# Fitting a nanobody to a helical face of ribose 5-phosphate isomerase B

A helical surface that mixes greasy side chains with polar and charged ones poses a chemical problem. A binder must cover the nonpolar patches while replacing the hydrogen bonds that buried polar groups once made with water. Here the surface belonged to bacterial ribose 5-phosphate isomerase B, and the binder was a nanobody of 118 residues. All structures and binding outcomes were computed predictions, and none was measured.

Target: MKIALGCDHIVTEIKDEVHQYLLSLGHEVIDCGTHDKERTHYPIYALKVAQHVANHSVERGIVICGTGVGISVSATKVKGTRVVLTRDAYTARMAREKYDANVLGMGGRIVGMGLMQEIIDTFLATKYTEKNTKFIQSIEQLETHKDVPQLEIFDEYLQRWEAGHYTDS

Starting nanobody: QVQLVESGGGLVQAGGSLRLSCAASGSISSIIVMGWYRQAPGKERELVAAIHLKFDRTYYADSVKGRFTISRDNAKNTVYLQMNSLKPEDTAVYYCAANLRGEAPLYWGQGTQVTVSS

The predicted pose of the binder on its target:
């Protein structure tokens, strides 16, 4: 399966462990970063993953931050994503079965790797039931944007970051 | 902690078959994925086949699809790689590997040599 994977700097090592787990199952993984522990901004990586999902270059996205909240909320703003933030396999299964969720959000400081592997396994293995399409379409009608955002929306933030206008803490 | 012991490697003529076995011992209840990797001289180790032990989901590299089959024997905690229609390009050291729940690094067997003569 083709999977896009993204995280912020808080959980880079956890994302790398997830990356290796997905590869051990023969998945094709696009690692959108981040790739080091330098402070960064999680909406960037939410957008990178969400772009791949929305453009159909991957089948599923996985996004991880400290709690999973910020990166999941950010990913859900991108037209064409159906994001679930979860800490359990039952919710992951329901999101797949009923809502055709295509992006999984998790908190790397909230769930340990064993539970994370179980959530991932369930999310990737569970099929959509094909029974909620009209309800999903009603949810999608709440979206006001018609286009997938481009990474250039973060250019000013990145320039200010490089110039030292932001600090860690 | 698990130990993985491969067997069944050897020399075979092109078009022949071999069956590799990987016996797991130790903390075997923690194993969630078993896989076969191979490494030819001068090449990187590559994933050949994998099986998820909970869902029985299998993966095969494109180069071996239709020729190789991964399977397991639940009673013996053993995973097999049935290799049919072998080609000289399949010549490599074959490694068994396992993912354990909650652990990131793979556990590796010692490897077994498979040589396919033309």

Numbering runs sequentially along each chain, without an antibody scheme. Every substitution was made in the nanobody, on the best design so far, called the current lead. The starting design used all three binding loops, CDR1 to CDR3, against two target stretches, Glu17 to Gly26 and Met113 to Ala125.

## Trial 1: Tyr59Ile/Gly102Ile

With Tyr59Ile/Gly102Ile, predicted binding fell far below that of the starting design. In CDR2, Tyr59 had rested on target Leu25 and Gly26, while in CDR3 the backbone of Gly102 had hydrogen-bonded to target Gln117. The variant could not be placed reliably. Losing the ring or crowding the glycine's position could each have been responsible.

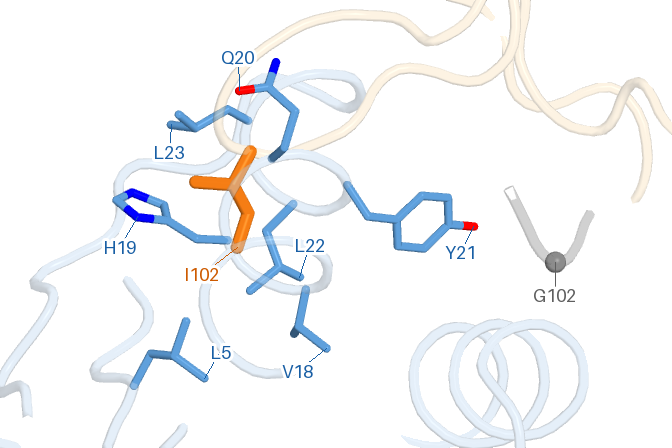
Gly102Ile laid onto the earlier pose, with the old residue gray, the new one orange and target residues, including Gln20 and Tyr21, blue. Only one of the repeated predictions is pictured each time, with dashes for its possible hydrogen bonds; the discussion ignores those that don't recur across predictions.

## Trial 2: Arg57Leu/Asn99Ser

Following Arg57Leu/Asn99Ser, the modelled complex was much less stable. Arg57 in CDR2 had lain against target Ala125, and Asn99 in CDR3 had touched target Tyr21 and hydrogen-bonded to Ser24. Both replacements shortened the reach, but with no trustworthy pose their effects could not be separated.

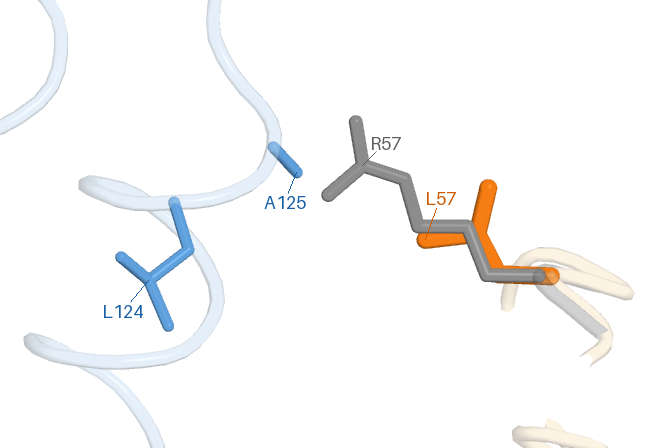
Arg57Leu laid onto the earlier pose, beside target Leu124 and Ala125.

## Trial 3: Ala104Arg/Leu106Ile

Ala104Arg/Leu106Ile made the complex seem far more loosely bound in the prediction. These CDR3 residues had met target Glu17 and grazed Ser24, respectively. Arginine near a glutamate might suggest a salt bridge, but no dependable pose emerged to show one.

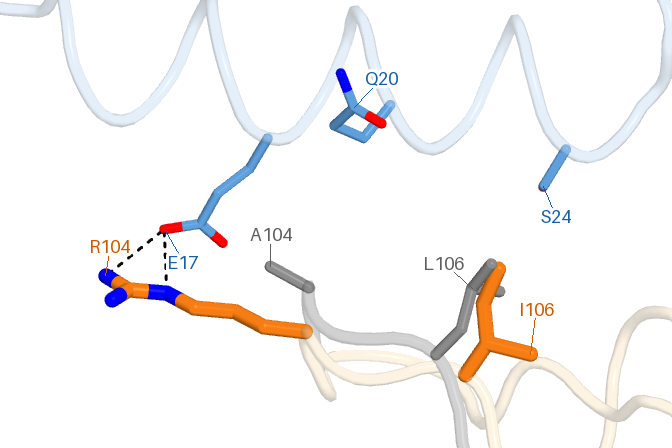
Ala104Arg/Leu106Ile with target Glu17, Gln20 and Ser24.

## Trial 4: Ala104Val

The Ala104Val variant was a stronger predicted binder and became the current lead. Alanine had packed against target Glu17, whereas valine reached Gln20 as well. The backbone of the nanobody's Glu103 also gained a hydrogen bond to target Gln117. Valine's extra methyl groups probably covered the hydrocarbon stems of those polar side chains and helped seat the loop.

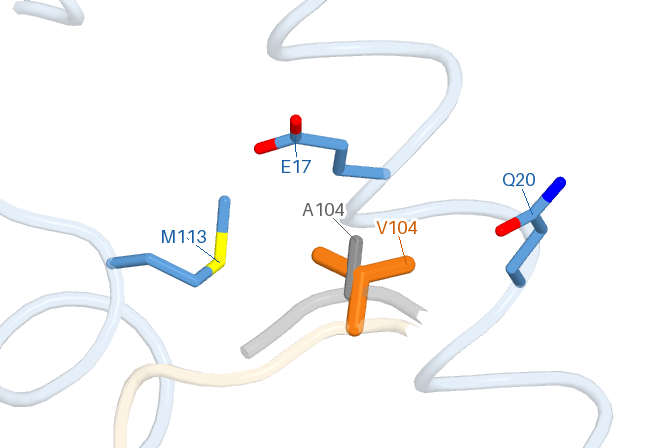
Ala104Val with target Glu17, Gln20 and Met113.

## Trial 5: Asn99Ser

With Asn99Ser alone, binding was expected to drop sharply relative to the current lead. In that lead, Asn99 packed on target Tyr21 and hydrogen-bonded to Gln117. Serine only brushed Tyr21 and Ser24, and the contacts just gained by the nanobody's Glu103 and Val104 disappeared. Serine was apparently too short to replace an amide that helped position CDR3.

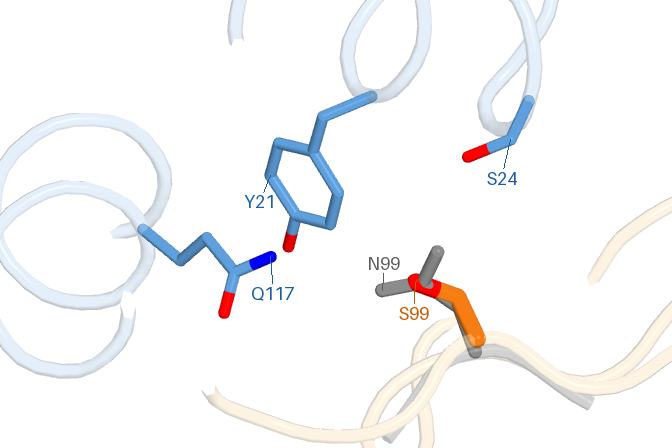
Asn99Ser with target Tyr21, Ser24 and Gln117.

## Trial 6: Ala50Val/Arg57Ile

Following Ala50Val/Arg57Ile, the complex was predicted to be more stable, and both substitutions were carried forward. Ala50 in CDR2 had scarcely reached target Ser24, but valine packed on Leu25, which the nanobody's His52 and Tyr59 ceased to cover. Ile57 kept the contact with target Ala125 while giving up arginine's hydrogen bond to the Leu124 backbone. Matching nonpolar side chains to nonpolar partners plausibly helped, though neither substitution could take the credit alone.

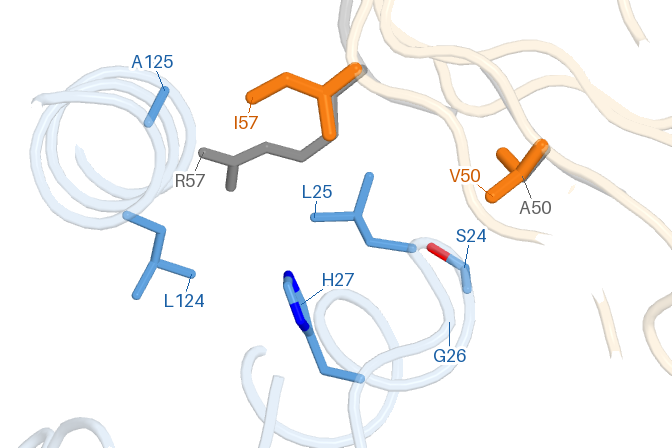
Ala50Val/Arg57Ile with target residues including Leu25, Leu124 and Ala125.

## Trial 7: Val33Ser/Glu103Gln

With Val33Ser/Glu103Gln, the modelled complex seemed more tightly bound, making this the current lead. Ser33 in CDR1 largely gave up valine's packing on target Leu25, and Gln103 retained the backbone hydrogen bond to target Gln117. The nanobody's Leu106 settled against target Ser24, while its Val104 left Gln20. These contacts did not clearly explain the gain, although removing a negative charge near an acidic surface may have contributed.

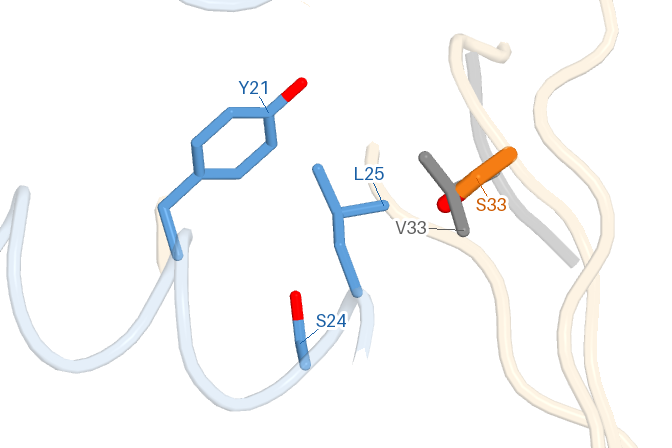
Val33Ser with target Tyr21, Ser24 and Leu25.

## Trial 8: Val50Gln

Set against the current lead, Val50Gln was a far weaker predicted binder. The nanobody shifted, and residue 50 met target Leu151 instead of Leu25. A longer, polar side chain probably fitted poorly where valine had covered a leucine.

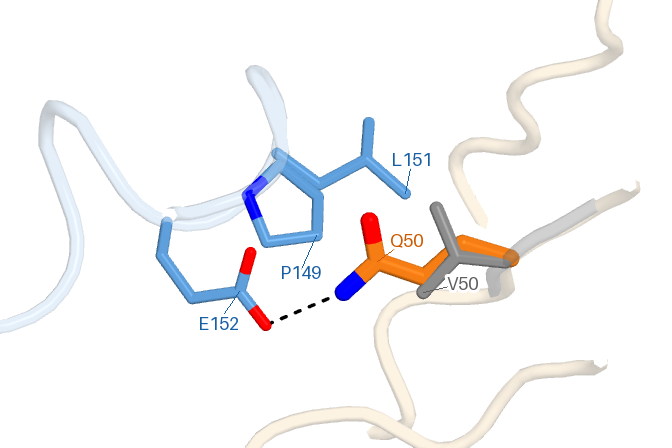
Val50Gln, with the earlier binder laid onto the new pose, near target Pro149, Leu151 and Glu152.

## Trial 9: Phe55Gln

Phe55Gln was expected to weaken binding. The CDR2 phenylalanine had spread across target Asp121, Thr122 and Ala125. Glutamine touched only Asp121, adding a hydrogen bond to its backbone, and the nanobody's Arg101 gained one to the backbone of target Gly114. The new bonds apparently did not repay the loss of the ring's broad packing.

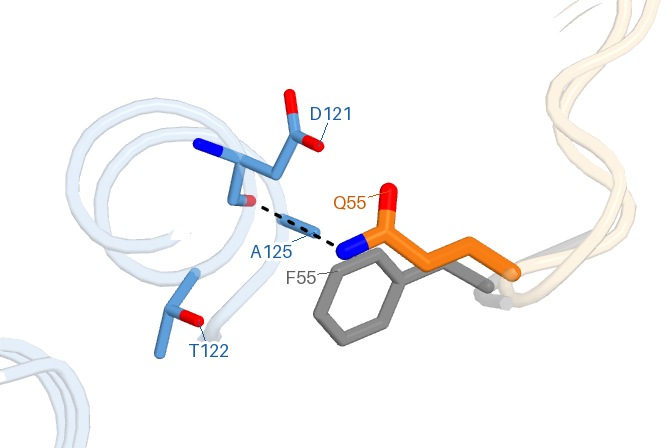
Phe55Gln with target Asp121, Thr122 and Ala125.

## Trial 10: Gly102Pro/Val104Ile

Following Gly102Pro/Val104Ile, the computed complex was much less stable. Ile104 kept valine's contacts with target Glu17 and Met113, but Pro102 lost the hydrogen bond to target Gln117 and only skimmed the surface. The nanobody's Ile32 also left Gln117, despite Arg101 gaining packing on target Glu118 and a salt bridge to Asp121. Proline was the likelier cause, since it restricts the backbone and has no amide hydrogen to donate.

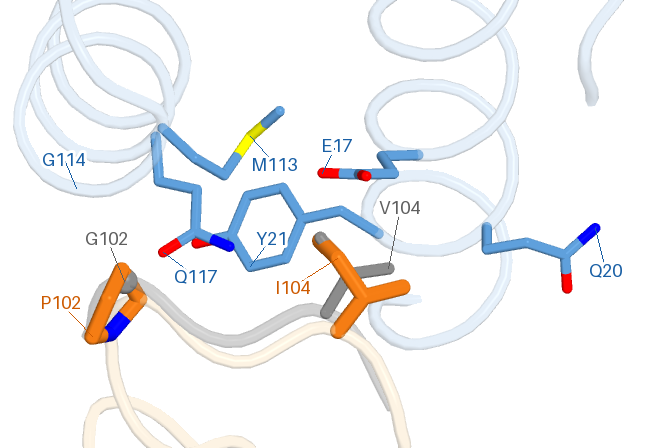
Gly102Pro/Val104Ile with target residues including Glu17, Met113 and Gln117.

## Trial 11: Ile57Val/Gly102Thr

Ile57Val/Gly102Thr left the complex looking far looser in the prediction. No credible pose remained to show whether the contacts with target Ala125 and Gln117 survived. Every replacement of Gly102 had now accompanied a large loss, suggesting a need for glycine's small size or flexibility, although each came with another substitution.

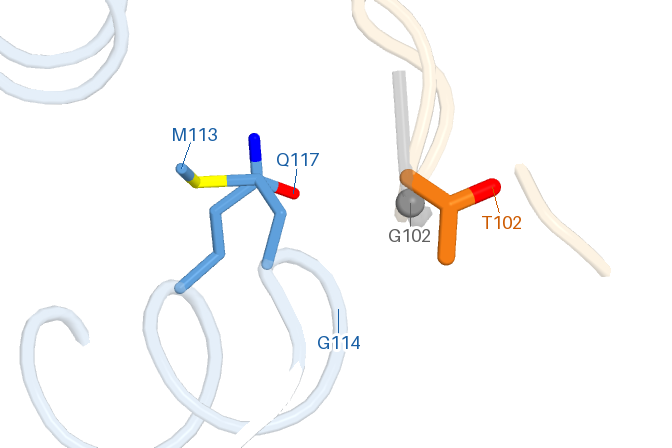
Gly102Thr with target Met113, Gly114 and Gln117.

## Trial 12: Val50Thr

The Val50Thr variant was a roughly equivalent predicted binder, so the current lead stood. Threonine still packed on target Leu25, and the nanobody's Arg101 gained a hydrogen bond to the backbone of target Gly114. Threonine shares valine's compact, branched shape, which suggested that fit mattered more here than strict hydrophobicity.

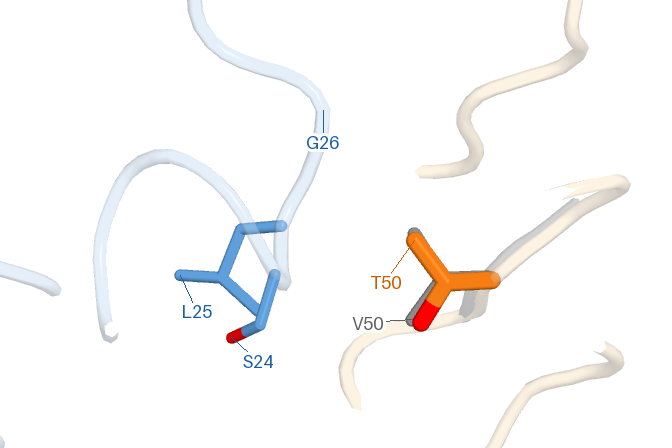
Val50Thr with target Ser24, Leu25 and Gly26.

## Trial 13: Tyr59Trp

With Tyr59Trp, binding was expected to stay about level, and tyrosine was retained. Tryptophan likewise lay on target Gly26 and added a hydrogen bond to its backbone. Glycine leaves the backbone accessible to a flat ring, and either ring seemed adequate.

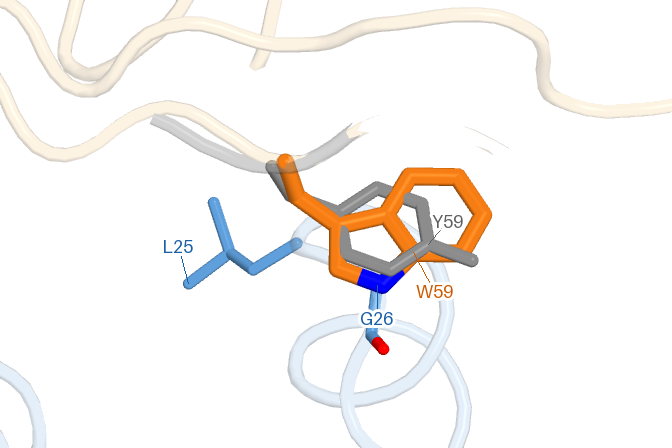
Tyr59Trp with target Leu25 and Gly26.

## Trial 14: Ile32Leu/Val104Ile

Following Ile32Leu/Val104Ile, the modelled complex was about equally stable, and neither substitution was kept. Leu32 in CDR1 preserved the packing on target Tyr21 and Gln117, as Ile104 did on Glu17 and Met113. Both positions appeared to accept similar aliphatic side chains, which strengthened the suspicion against proline in trial 10.

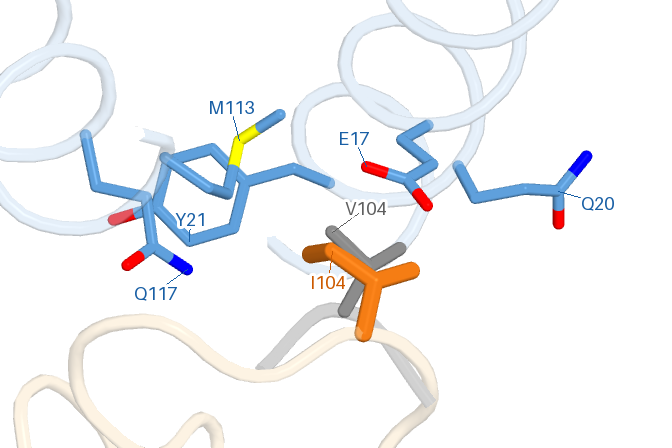
Val104Ile with target residues including Glu17, Met113 and Gln117.

## Trial 15: Asn99Leu/Leu100Ile

With Asn99Leu/Leu100Ile, the predicted complex seemed more loosely bound. Leu99 packed on target Tyr21, Ser24 and Leu25 but could not make asparagine's hydrogen bond to Ser24, and the nanobody's Leu106 lost that serine too. Its Arg101 gained a bond to the target Gly114 backbone, while residue 100 still hardly touched Gln117. The missing amide was a plausible cause, though it was not isolated.

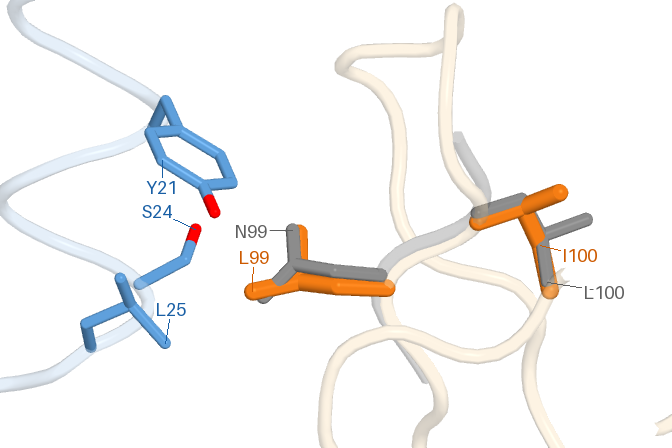
Asn99Leu/Leu100Ile with target Tyr21, Ser24 and Leu25.

## Trial 16: Val50Leu/Phe55Gln

Val50Leu/Phe55Gln was a far weaker predicted binder than the current lead. It altered the side chains covering target Leu25 and the patch around Ala125, and its placement was too uncertain to interpret. Phe55Gln alone had cost less, so leucine probably added to the damage.

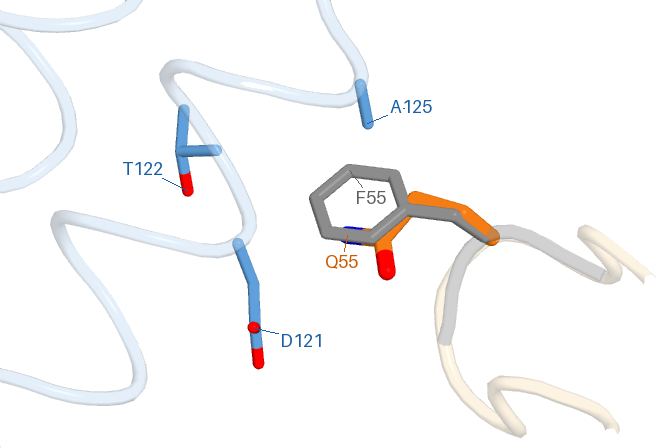
Phe55Gln laid onto the earlier pose, with target Asp121, Thr122 and Ala125.

## Trial 17: Val50Leu/Tyr59Phe

With Val50Leu/Tyr59Phe, binding was expected to decrease. Leu50 still met target Leu25, Phe59 still met target Gly26, and the nanobody's Arg101 gained a hydrogen bond to the target Gly114 backbone. The contacts did not explain the loss. Leucine may have been too bulky, but removal of the tyrosine hydroxyl could also have mattered.

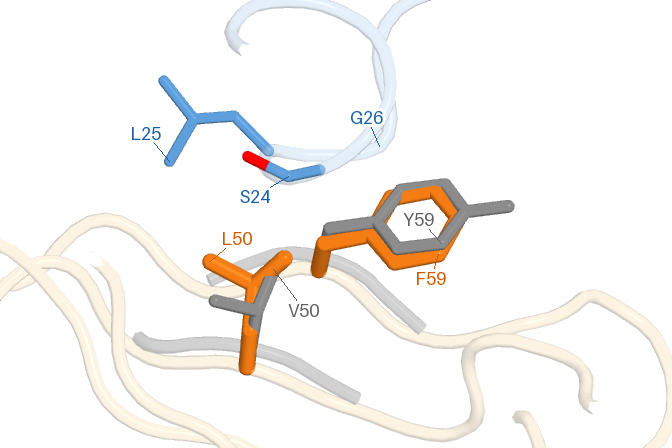
Val50Leu/Tyr59Phe with target Ser24, Leu25 and Gly26.

## What this target wants from a binder

The best design came from trial 7 and carried Val33Ser/Ala50Val/Arg57Ile/Glu103Gln/Ala104Val. It was predicted to bind far better than the starting nanobody, with a confidently modelled interface.

Final nanobody: QVQLVESGGGLVQAGGSLRLSCAASGSISSIISMGWYRQAPGKERELVAVIHLKFDITYYADSVKGRFTISRDNAKNTVYLQMNSLKPEDTAVYYCAANLRGQVPLYWGQGTQVTVSS

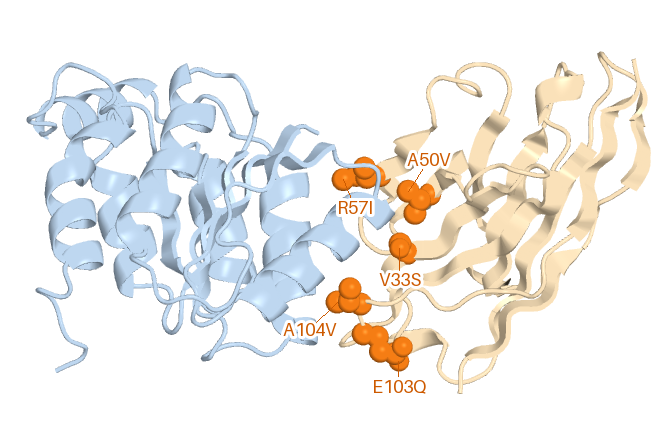
The final complex, with the target pale blue, the nanobody pale orange and side chains that differ from the start as orange spheres.

In CDR3, the predictions favored Asn99, whose amide could hydrogen-bond while packing on target Tyr21, and Gly102, whose backbone joined that of Gln103 in bonding to target Gln117. Position 104 suited valine or isoleucine against target Glu17 and Met113. In CDR1, position 32 accepted isoleucine or leucine against target Tyr21 and Gln117, and Ser33 was favored only as a pair with Gln103.

In CDR2, they favored compact valine or threonine at 50 against target Leu25, Phe55 across target Asp121, Thr122 and Ala125, and tyrosine or tryptophan at 59 over target Gly26. Ile57, introduced alongside Val50, covered target Ala125. The nanobody's His52 hydrogen-bonded to target Asp121 and its Lys54 formed a salt bridge with target Glu118, but neither was varied.

The predictions argued against shortening Asn99 to serine or putting glutamine at 50 or 55. On the weaker evidence of paired substitutions, they also discouraged replacing Gly102, leucine at 50 or 99, and arginine at 104. Overall, they favored close packing around the existing CDR3 hydrogen bonds, and an added polar contact was no guarantee of improvement.